# Fitting an antibody to an EthD domain

How can one antibody surface satisfy a site where charges of both signs surround a small nonpolar patch? This site on an EthD domain-containing protein mixes valine and proline with arginine, aspartate and exposed backbone, and polar groups that lose their water on binding need new partners.

Target sequence: MIKVTVFYENEEGKSFDFDYYCNTHMPMVQERLTTFGMRYYNVEKGISDADPSAPPIYTAIGYLFFNDVDGVHEGFKTHGRELVGDVPNFTDISPKFLISELIA

Starting antibody Fv: VH: QITLKESGPTLVKPTQTLTLTCTFSGFSLSTIGTAVSWIRQPPGKALEWLASIFSSDRKSNNPSLKSRLTVTKDTSKNQVVLTMTNMDPVDTATYYCARTVKLNKVTAGFDIWGQGTLVTVSS VL: DIQMTQSPSSLSTSVGDRVTITCRASQDVNEFVAWYQQKPGKAPKLLIYAADELVSGVASRFSGSGSGTDFTFTISSLQPEDVATYFCQQAFVAAFTFGQGTKLEIK

Structure prediction before any mutation:
């Protein structure tokens, strides 16, 4: 199982629209990438740092779960312009990506 | 036909609050992926994005302006209002409102602009 | 903020010449650069979005290319009506920064 993690760092003064992300963006990502082996996605909203009185490091994290890495590369090669080009519709935060393998 | 038009005062004294209204026609701000934005241009200088308001009510402000900006909308009137506090002579510029939509499935830049209004900040 | 450094700041050339303007982003902006034309006393006009997509109704002599940090705008054969200032803009994230502009004149 391959996981694509999309990080949105918590930066003062920047906005994130969870309703758009959960109801418009991520469903579109799933629809476009299902034929490339994307199985499902999760969305997390940051609550706090490990210190519960400190703000979270990340405002939001998106997770995409793929059968293999080739599906990730071909899917984003085909649809990346549309999927990444939707980011300004829901956030001011520049996303950061990690492609990883689930080993546990 | 899509149009946007800026209205408001053309002369403001330092420390005063500027309020500008963008009135638009030919499109709805309730369409997903649509935004109305404020951009300014000091005479002979680069364009500077100020703020955007989206169909979802999400607001995005230029962080360099330190919360001097408030943007609101009234979708029933096809209006977007910019409020900018503590005006200074360096804020003298032409102020534009402009639309953003998806073109060919991609969020484009500012595809339709108003004519602009010059706001001079002087004592 | 992502800075957009535009070059040259001014250009004087002849009708029919090929014009090239470049824009460099301080950070990766993917493909999300727009190009605008602005004539004196007028609002900017969007010509190109997503680096290479020509807006419907814009003349085919205008084109764009690039990805990441380096972007190019081209007029294949300069026409008299193309005298204007041209701006690039990153449209990826706030603050949606513009280049300082290139003033284009005819000799």
């Amino acid at each position: 199982m391959i996981k694509v993690t999309v990080f949105y760092e918590n930066e003062e003064g920047k906005s994130f629209d969870f309703d758009y992300y959960c109801n418009t963006h991520m469903p579109m990502v799933q629809e476009r990438l299902t034929t490339f082996g994307m199985r499902y996605y999760n969305v997390e909203k940051g609550i706090s740092d490990a210190d519960p009185s400190a703000p979270p490091i990340y405002t939001a994290i998106g997770y995409l779960f793929f059968n293999d890495v080739d599906g990730v590369h071909e899917g984003f090669k085909t649809h990346g312009r549309e999927l990444v080009g939707d980011v300004p519709n829901f956030t001011d935060i520049s996303p950061k990506f990690l492609i990883s393998e689930l080993i546990a | 036909q899509i149009t946007l038009k800026e209205s408001g005062p053309t002369l403001v004294k330092p420390t005063q609050t500027l309020t500008l209204t963008c009135t638009f026609s030919g499109f709805s701000l309730s369409t997903i992926g649509t935004a109305v934005s404020w951009i300014r241009q000091p005479p002979g200088k680069a364009l500077e994005w100020l703020a955007s308001i989206f169909s979802s009510d999400r607001k995005s402000n230029n962080p360099s302006l330190k919360s001097r900006l408030t943007v609101t909308k009234d979708t029933s009137k096809n209006q977007v209002v910019l409020t900018m506090t503590n005006m200074d002579p360096v804020d003298t510029a032409t102020y534009y409102c402009a639309r953003t939509v998806k073109l060919n499935k991609v969020t484009a830049g500012f595809d339709i602009w108003g004519q602009g209004t010059l706001v001079t900040v002087s004592s | 903020d992502i800075q957009m450094t535009q070059s040259p700041s001014s250009l004087s050339t002849s009708v029919g010449d090929r014009v090239t303007i470049t824009c460099r982003a301080s950070q990766d902006v993917n493909e999300f650069v727009a190009w605008y034309q602005q004539k004196p006393g007028k609002a900017p006009k969007l010509l190109i979005y997503a680096a290479d997509e020509l807006v419907s109704g814009v003349a085919s002599r205008f084109s764009g290319s690039g990805s990441g940090t380096d972007f190019t705008f081209t007029i294949s054969s300069l026409q008299p009506e193309d005298v204007a200032t041209y701006f690039c803009q990153q449209a990826f994230v706030a603050a949606f920064t513009f280049g300082q502009g290139t003033k284009l004149e005819i000799k």

HC and LC mark the antibody's heavy and light chains, and residues without a prefix belong to the target. Numbering is sequential along each chain. All structures and outcomes here come from computational prediction, with no assay behind them.

At the start, LC E31, LC D52 and LC E53 form salt bridges with target R81. LC F32, LC F92 and LC F96 together cover target V84, G85, P88 and P95. HC K102 pairs with target D86, while HC R58 and HC S60 engage target D92. Each variant is made from, and compared with, the baseline: the best design so far.

## HC T107S and LC F32D

Does this pair help or hurt binding? It is predicted to hurt badly, so the baseline stays.

HC T107 hydrogen-bonds to N89 and the G85 backbone and touches P88, while LC F32 lies against R81, V84 and G85. The variant cannot be placed reliably. Putting a carboxylate on nonpolar surface is a plausible cost, though the lost threonine methyl may also matter.

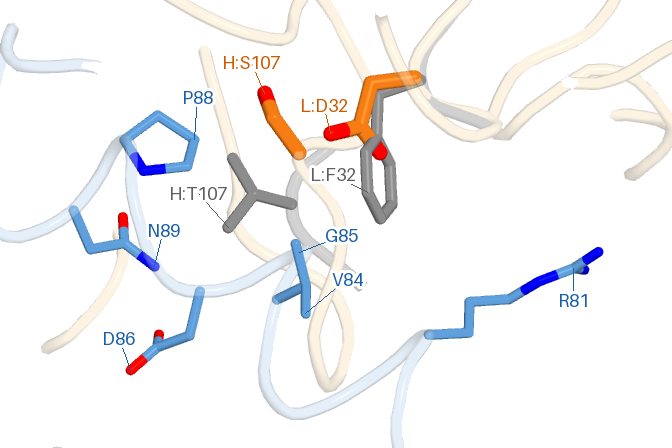
HC T107S and LC F32D are overlaid on the earlier pose near R81, V84, G85 and N89, with old side chains gray, new ones orange and target residues blue. Each close-up shows one of several predicted models, with close polar atoms joined by dashes; the text goes by what most predictions agree on, which may be fewer bonds.

## LC F92R and LC V93A

What is the verdict on these replacements? They are strongly detrimental in the prediction, and neither is kept.

LC F92 rests on V84 and P95, and LC V93 on S94. Afterward, no trustworthy pose emerges. A charged side chain probably suits the valine and proline poorly, but its effect cannot be separated from that of shortening its neighbor.

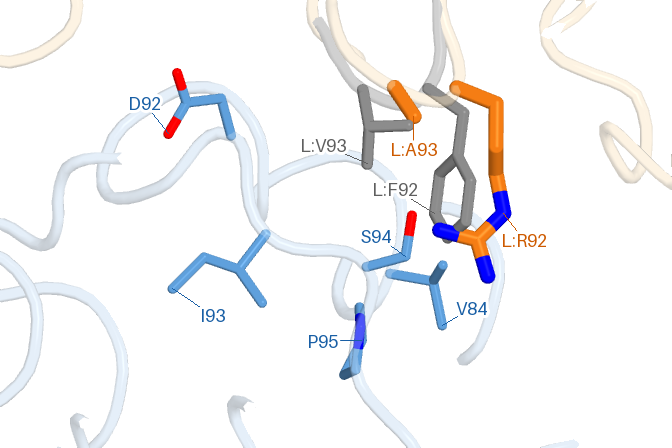
LC F92R and LC V93A appear with target V84, S94 and P95.

## HC F54L

Is leucine worth trying here? Not for binding: little change is expected, and phenylalanine stays.

The ring touches P88 and N89, whereas leucine reaches only N89. Some contacts with S15 and S94 also disappear, while LC A50 meets R81. An aromatic ring seems dispensable at this position.

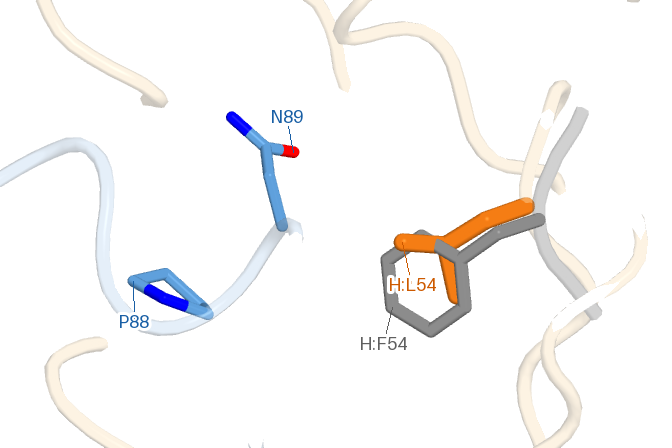
HC F54L is shown beside target P88 and N89.

## LC A50Q and LC A94R

Do these larger side chains help or hurt? They hurt predicted binding severely and are dropped.

LC A50 only grazes R81, and LC A94 sits against D92. Arginine might seem a natural partner for that aspartate, yet the variant has no dependable pose. Crowding at either position is a possible cause.

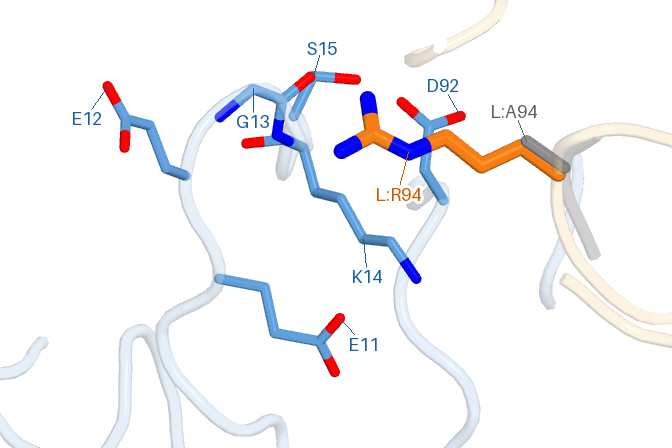
LC A94R is overlaid on the earlier pose near target K14, S15 and D92.

## HC G33D

How does aspartate fare in the first heavy-chain binding loop? It is predicted to be beneficial and enters the baseline.

Glycine scarcely reaches N89. Aspartate packs against both Y20 and N89 and hydrogen-bonds to them, while HC I32 gains contact with T24. These additions apparently outweigh the repulsion from nearby D86.

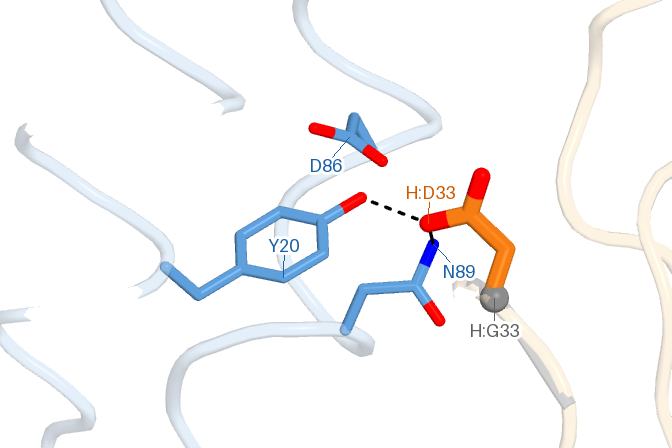
HC G33D is shown among target Y20, D86 and N89.

## HC T100R and LC F92W

Is this pair worth making? Probably, yes. A gain in binding is predicted, and both replacements carry forward.

HC T100 has no persistent target contact, but arginine reaches the P88 backbone with a hydrogen bond. LC W92 retains the packing on V84 and P95, adds V87 and hydrogen-bonds to S94. Meanwhile, HC I32 leaves T24, and HC D33 loses its Y20 hydrogen bond and its closeness to D86. Greater reach at either replaced position could explain the gain.

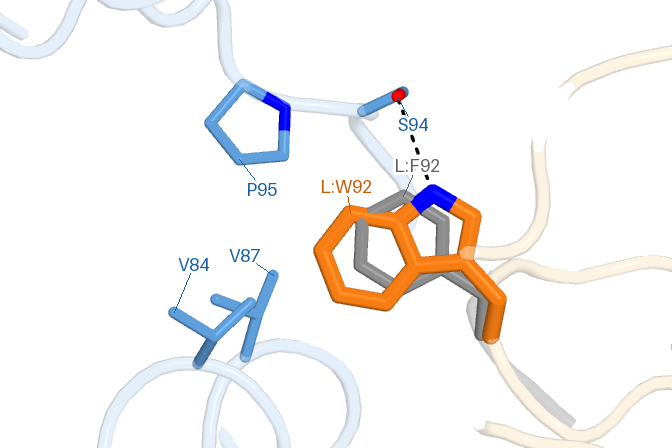
LC F92W appears with target V84, V87, S94 and P95.

## HC S60R and HC T107V

Is binding helped or hurt here? It is predicted to suffer greatly, so both replacements are discarded.

HC R60 trades serine's hydrogen bond to D92 for packing there and bonds to the P88 and T91 backbone. Nearby HC R58 shifts from S15 and P88 toward D17 and N89. HC V107 touches G85 but lacks the hydroxyl that bonds to G85 and N89. The new contacts seemingly fail to compensate for the disturbed network.

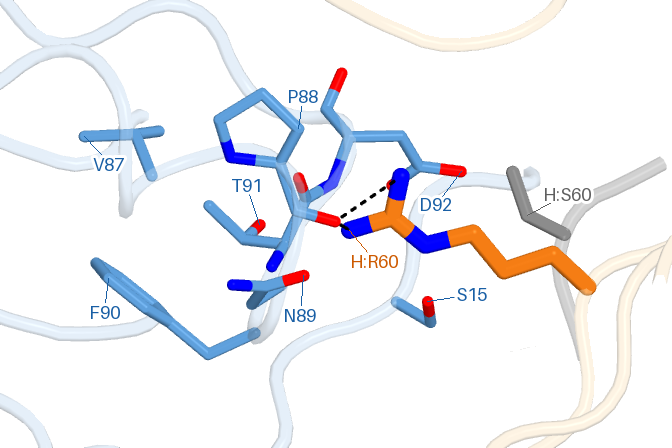
HC S60R is shown with target S15, P88, T91 and D92.

## HC S60T and HC K105G

What is the verdict on this combination? It is computed to be highly detrimental, leaving the baseline unchanged.

HC T60 touches D92 without serine's hydrogen bond. HC G105 escapes lysine's repulsion from R32 but gives up most contact with E82, and LC F96 loses P88. The missing contacts or a floppier loop could be responsible.

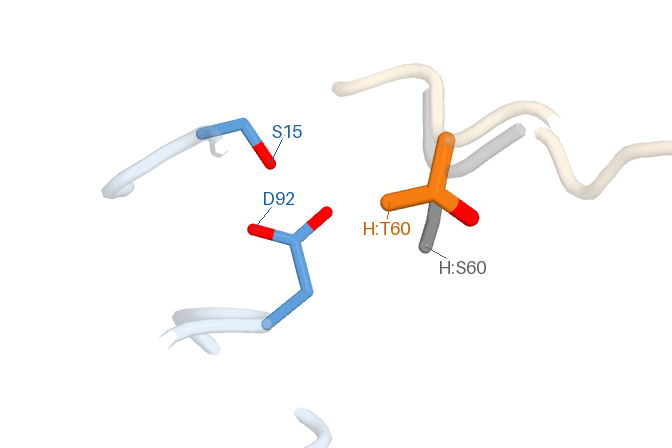
HC S60T appears beside target S15 and D92.

## HC R100Y

Would tyrosine be worthwhile? Probably not; binding is predicted to fall sharply, and arginine stays.

Tyrosine leans on P88 without making arginine's hydrogen bond to its backbone. HC D33 regains its Y20 bond but again approaches D86. This single replacement suggests that arginine's flexible reach or positive charge matters more than bulk.

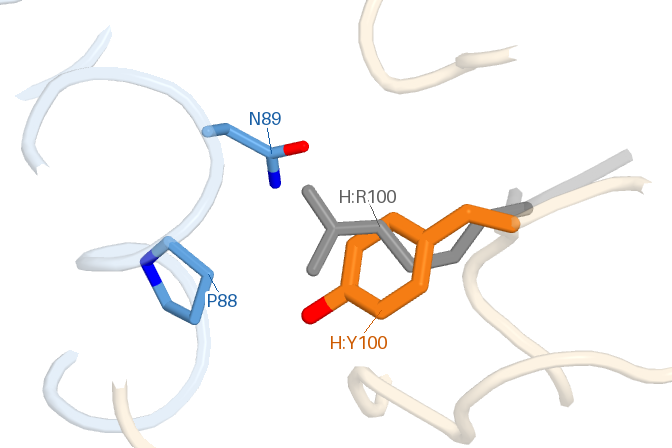
HC R100Y is shown with target P88 and N89.

## LC E53R and LC A94V

Do these replacements help or hurt? They greatly hurt modelled binding, and neither is retained.

LC E53 forms a salt bridge with R81, and LC A94 contacts D92. The variant's placement is uncertain. Reversing a charge beside R81 is a likely penalty, although valine may also crowd D92.

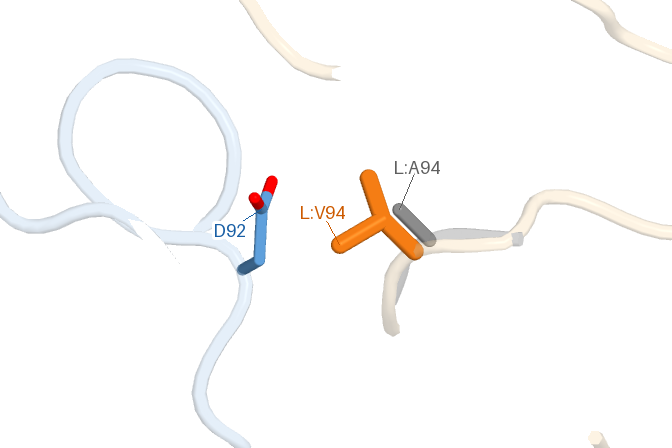
LC A94V is overlaid on the earlier pose beside target D92.

## LC W92R

How does arginine fare in place of tryptophan? The predicted effect is strongly detrimental, so tryptophan remains.

The indole covers V84, V87 and P95 and hydrogen-bonds to S94. Arginine merely brushes P88, S94 and P95. Although long and able to donate hydrogen bonds, it apparently cannot substitute for a broad nonpolar face.

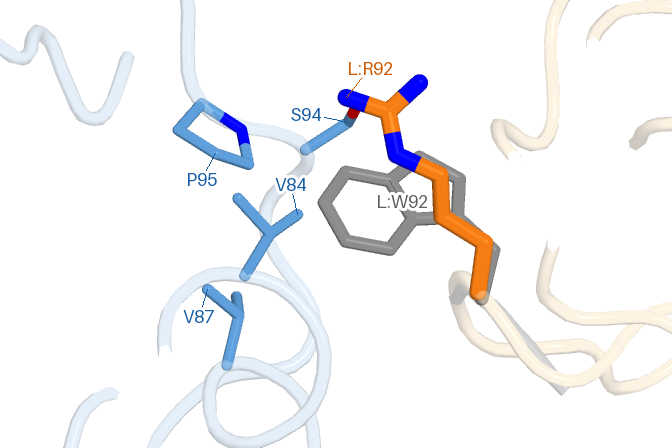
LC W92R appears with target V84, V87, S94 and P95.

## HC D33G and LC W92F

Is restoring these starting residues worth it? Probably not; weaker binding is predicted, and the baseline holds.

HC G33 loses aspartate's packing on Y20 and only skims N89. LC F92 keeps V84 but gives up V87, S94 and P95. Since HC R100 is still present, at least one of the reverted positions appears to contribute beyond it.

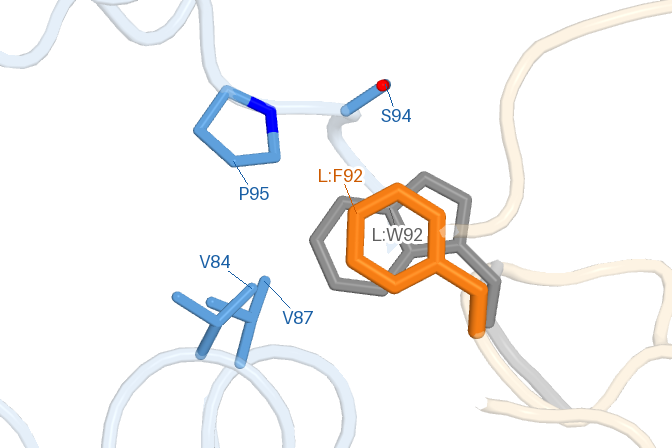
LC W92F is shown against target V84, V87, S94 and P95.

## HC I32Y and LC A50Q

Does added bulk here help or hurt? It is expected to hurt binding heavily, and the pair is set aside.

In the baseline, HC I32 rests against Y20 and LC A50 against R81. The variant yields no reliable contacts to compare. Both variants containing LC A50Q fare badly, which hints at limited room near R81, but neither isolates it.

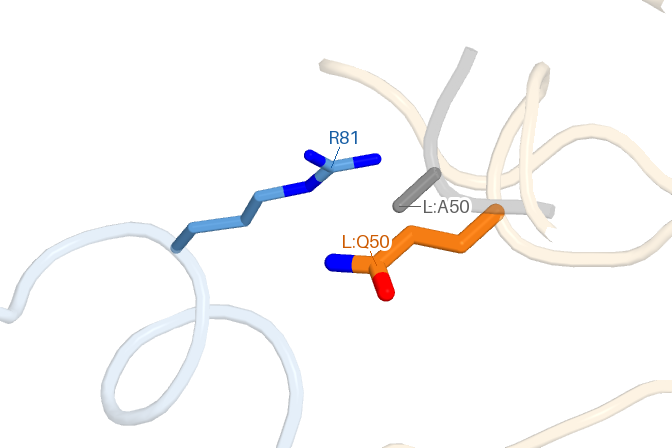
LC A50Q appears beside target R81.

## HC K105G and LC W92F

What is the verdict on these smaller side chains? They are very detrimental to predicted binding and are not adopted.

HC G105 nearly loses E82, and LC F92 retains only V84 among tryptophan's partners. The drop is larger than when LC W92F accompanies HC D33G. That suggests HC K105 is useful despite nearby R32, though its replacement is never tested alone.

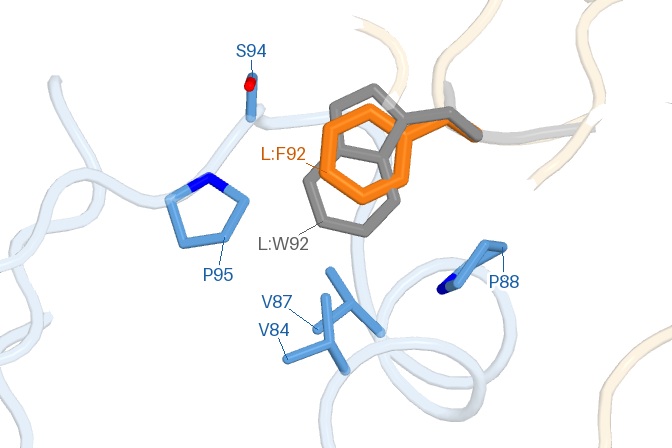
LC W92F is shown with target V84, V87, P88, S94 and P95.

## LC V93P

Is proline worth introducing here? Probably not; binding is predicted to fall, so valine stays.

Proline touches S94 just as valine does, but LC W92 loses its S94 hydrogen bond and LC F96 leaves P88. Proline's constrained backbone may reshape the loop at its neighbors' expense.

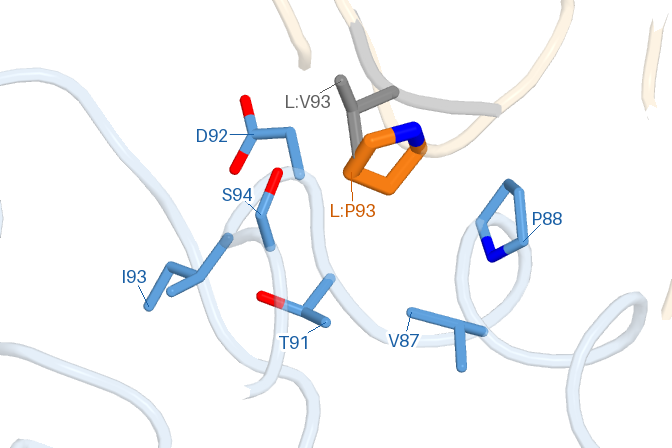
LC V93P appears near target P88, D92 and S94.

## LC V93R

Does arginine at the same position help or hurt? It hurts computed binding and is not kept.

Arginine preserves the packing on S94 and hydrogen-bonds to it, while LC W92 loses its own bond there. HC D33 regains its Y20 bond but lies close to D86. The contacts do not clearly explain the decline; partly burying a charge may contribute.

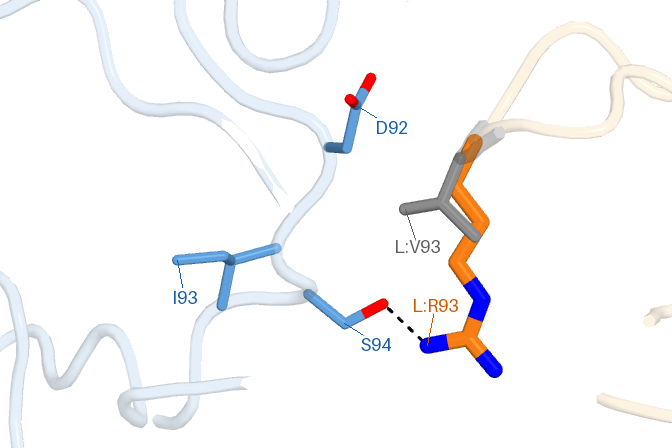
LC V93R is shown with target D92, I93 and S94.

## LC W92V

How does a compact nonpolar residue fare? It is predicted to be severely detrimental, and tryptophan stays.

With the ring that spans V84, V87 and P95 removed, no convincing pose is found. Hydrophobic character alone seems insufficient, presumably because valine is too short to cover the patch.

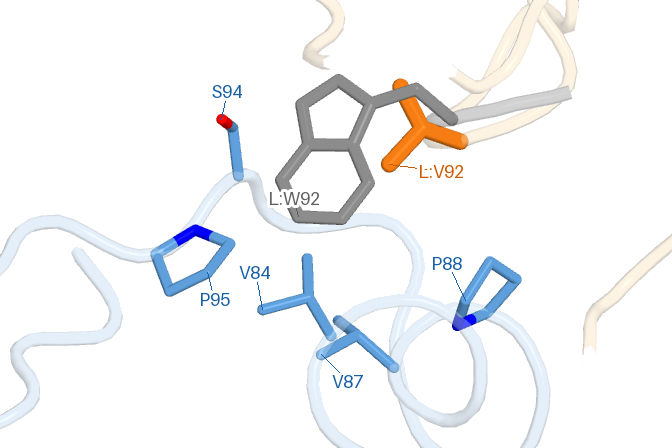
LC W92V appears with target V84, V87, P88, S94 and P95.

## LC V93I and LC A95P

Are these replacements worthwhile? Probably, yes. Stronger binding is predicted, and both join the baseline.

LC I93 keeps valine's contact with S94 and adds D92. Neither LC A95 nor LC P95 touches the target consistently, so any benefit from proline may come through loop shape. LC W92 gains P88 while losing its S94 hydrogen bond, suggesting that this bond is dispensable. Neither replacement can be credited alone.

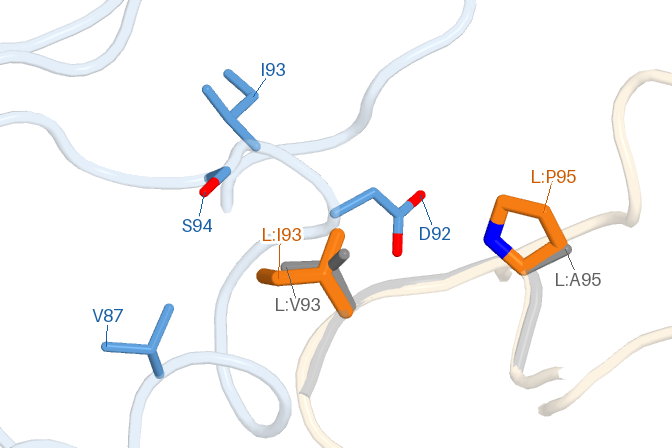
LC V93I and LC A95P are shown near target V87, D92, I93 and S94.

## The resulting design

The best design overall carries HC G33D, HC T100R, LC F92W, LC V93I and LC A95P. It is predicted to bind far better than the start, with a confidently modelled interface.

Final sequence: VH: QITLKESGPTLVKPTQTLTLTCTFSGFSLSTIDTAVSWIRQPPGKALEWLASIFSSDRKSNNPSLKSRLTVTKDTSKNQVVLTMTNMDPVDTATYYCARRVKLNKVTAGFDIWGQGTLVTVSS VL: DIQMTQSPSSLSTSVGDRVTITCRASQDVNEFVAWYQQKPGKAPKLLIYAADELVSGVASRFSGSGSGTDFTFTISSLQPEDVATYFCQQAWIAPFTFGQGTKLEIK

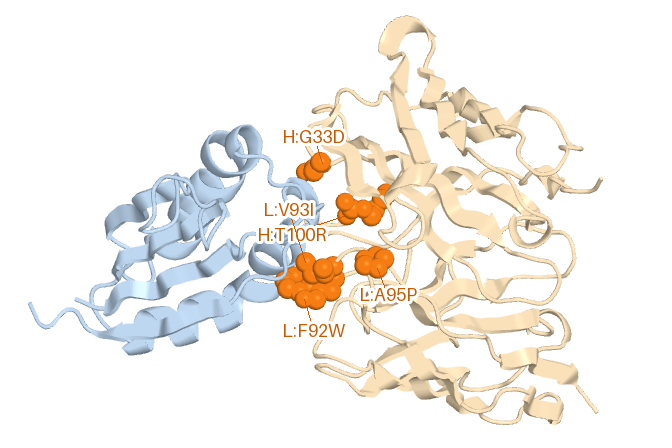
The whole complex shows the target in pale blue and the antibody in pale orange, with side chains that differ from the start as orange spheres.

## What does this target want from a binder?

The predictions favor broad aromatic coverage of the nonpolar patch. LC W92 spans target V84, V87, P88 and P95, supported by LC F32 and LC F96. Beside the tryptophan, they favor the branched, nonpolar LC I93 together with LC P95.

Around that patch, the favored design matches charges: LC E31, LC D52 and LC E53 face R81, HC K102 faces D86, and HC R58 faces D92. It keeps small hydroxyl side chains at HC S60 and HC T107, and the long HC K105 against E82. HC R100 supplies a far-reaching hydrogen-bond donor, which meets N89 in the final model. HC D33 improves the prediction when introduced, although its contacts do not persist in that model.

The predictions disfavor arginine or valine in place of LC W92, tyrosine in place of HC R100, and proline or arginine at LC position 93. Less certainly, because the evidence comes from paired replacements, they also discourage enlarging LC A50, LC A94 or HC S60, putting a charge at LC F32, replacing HC T107, shortening HC K105 to glycine, and bringing positive charge toward target R81.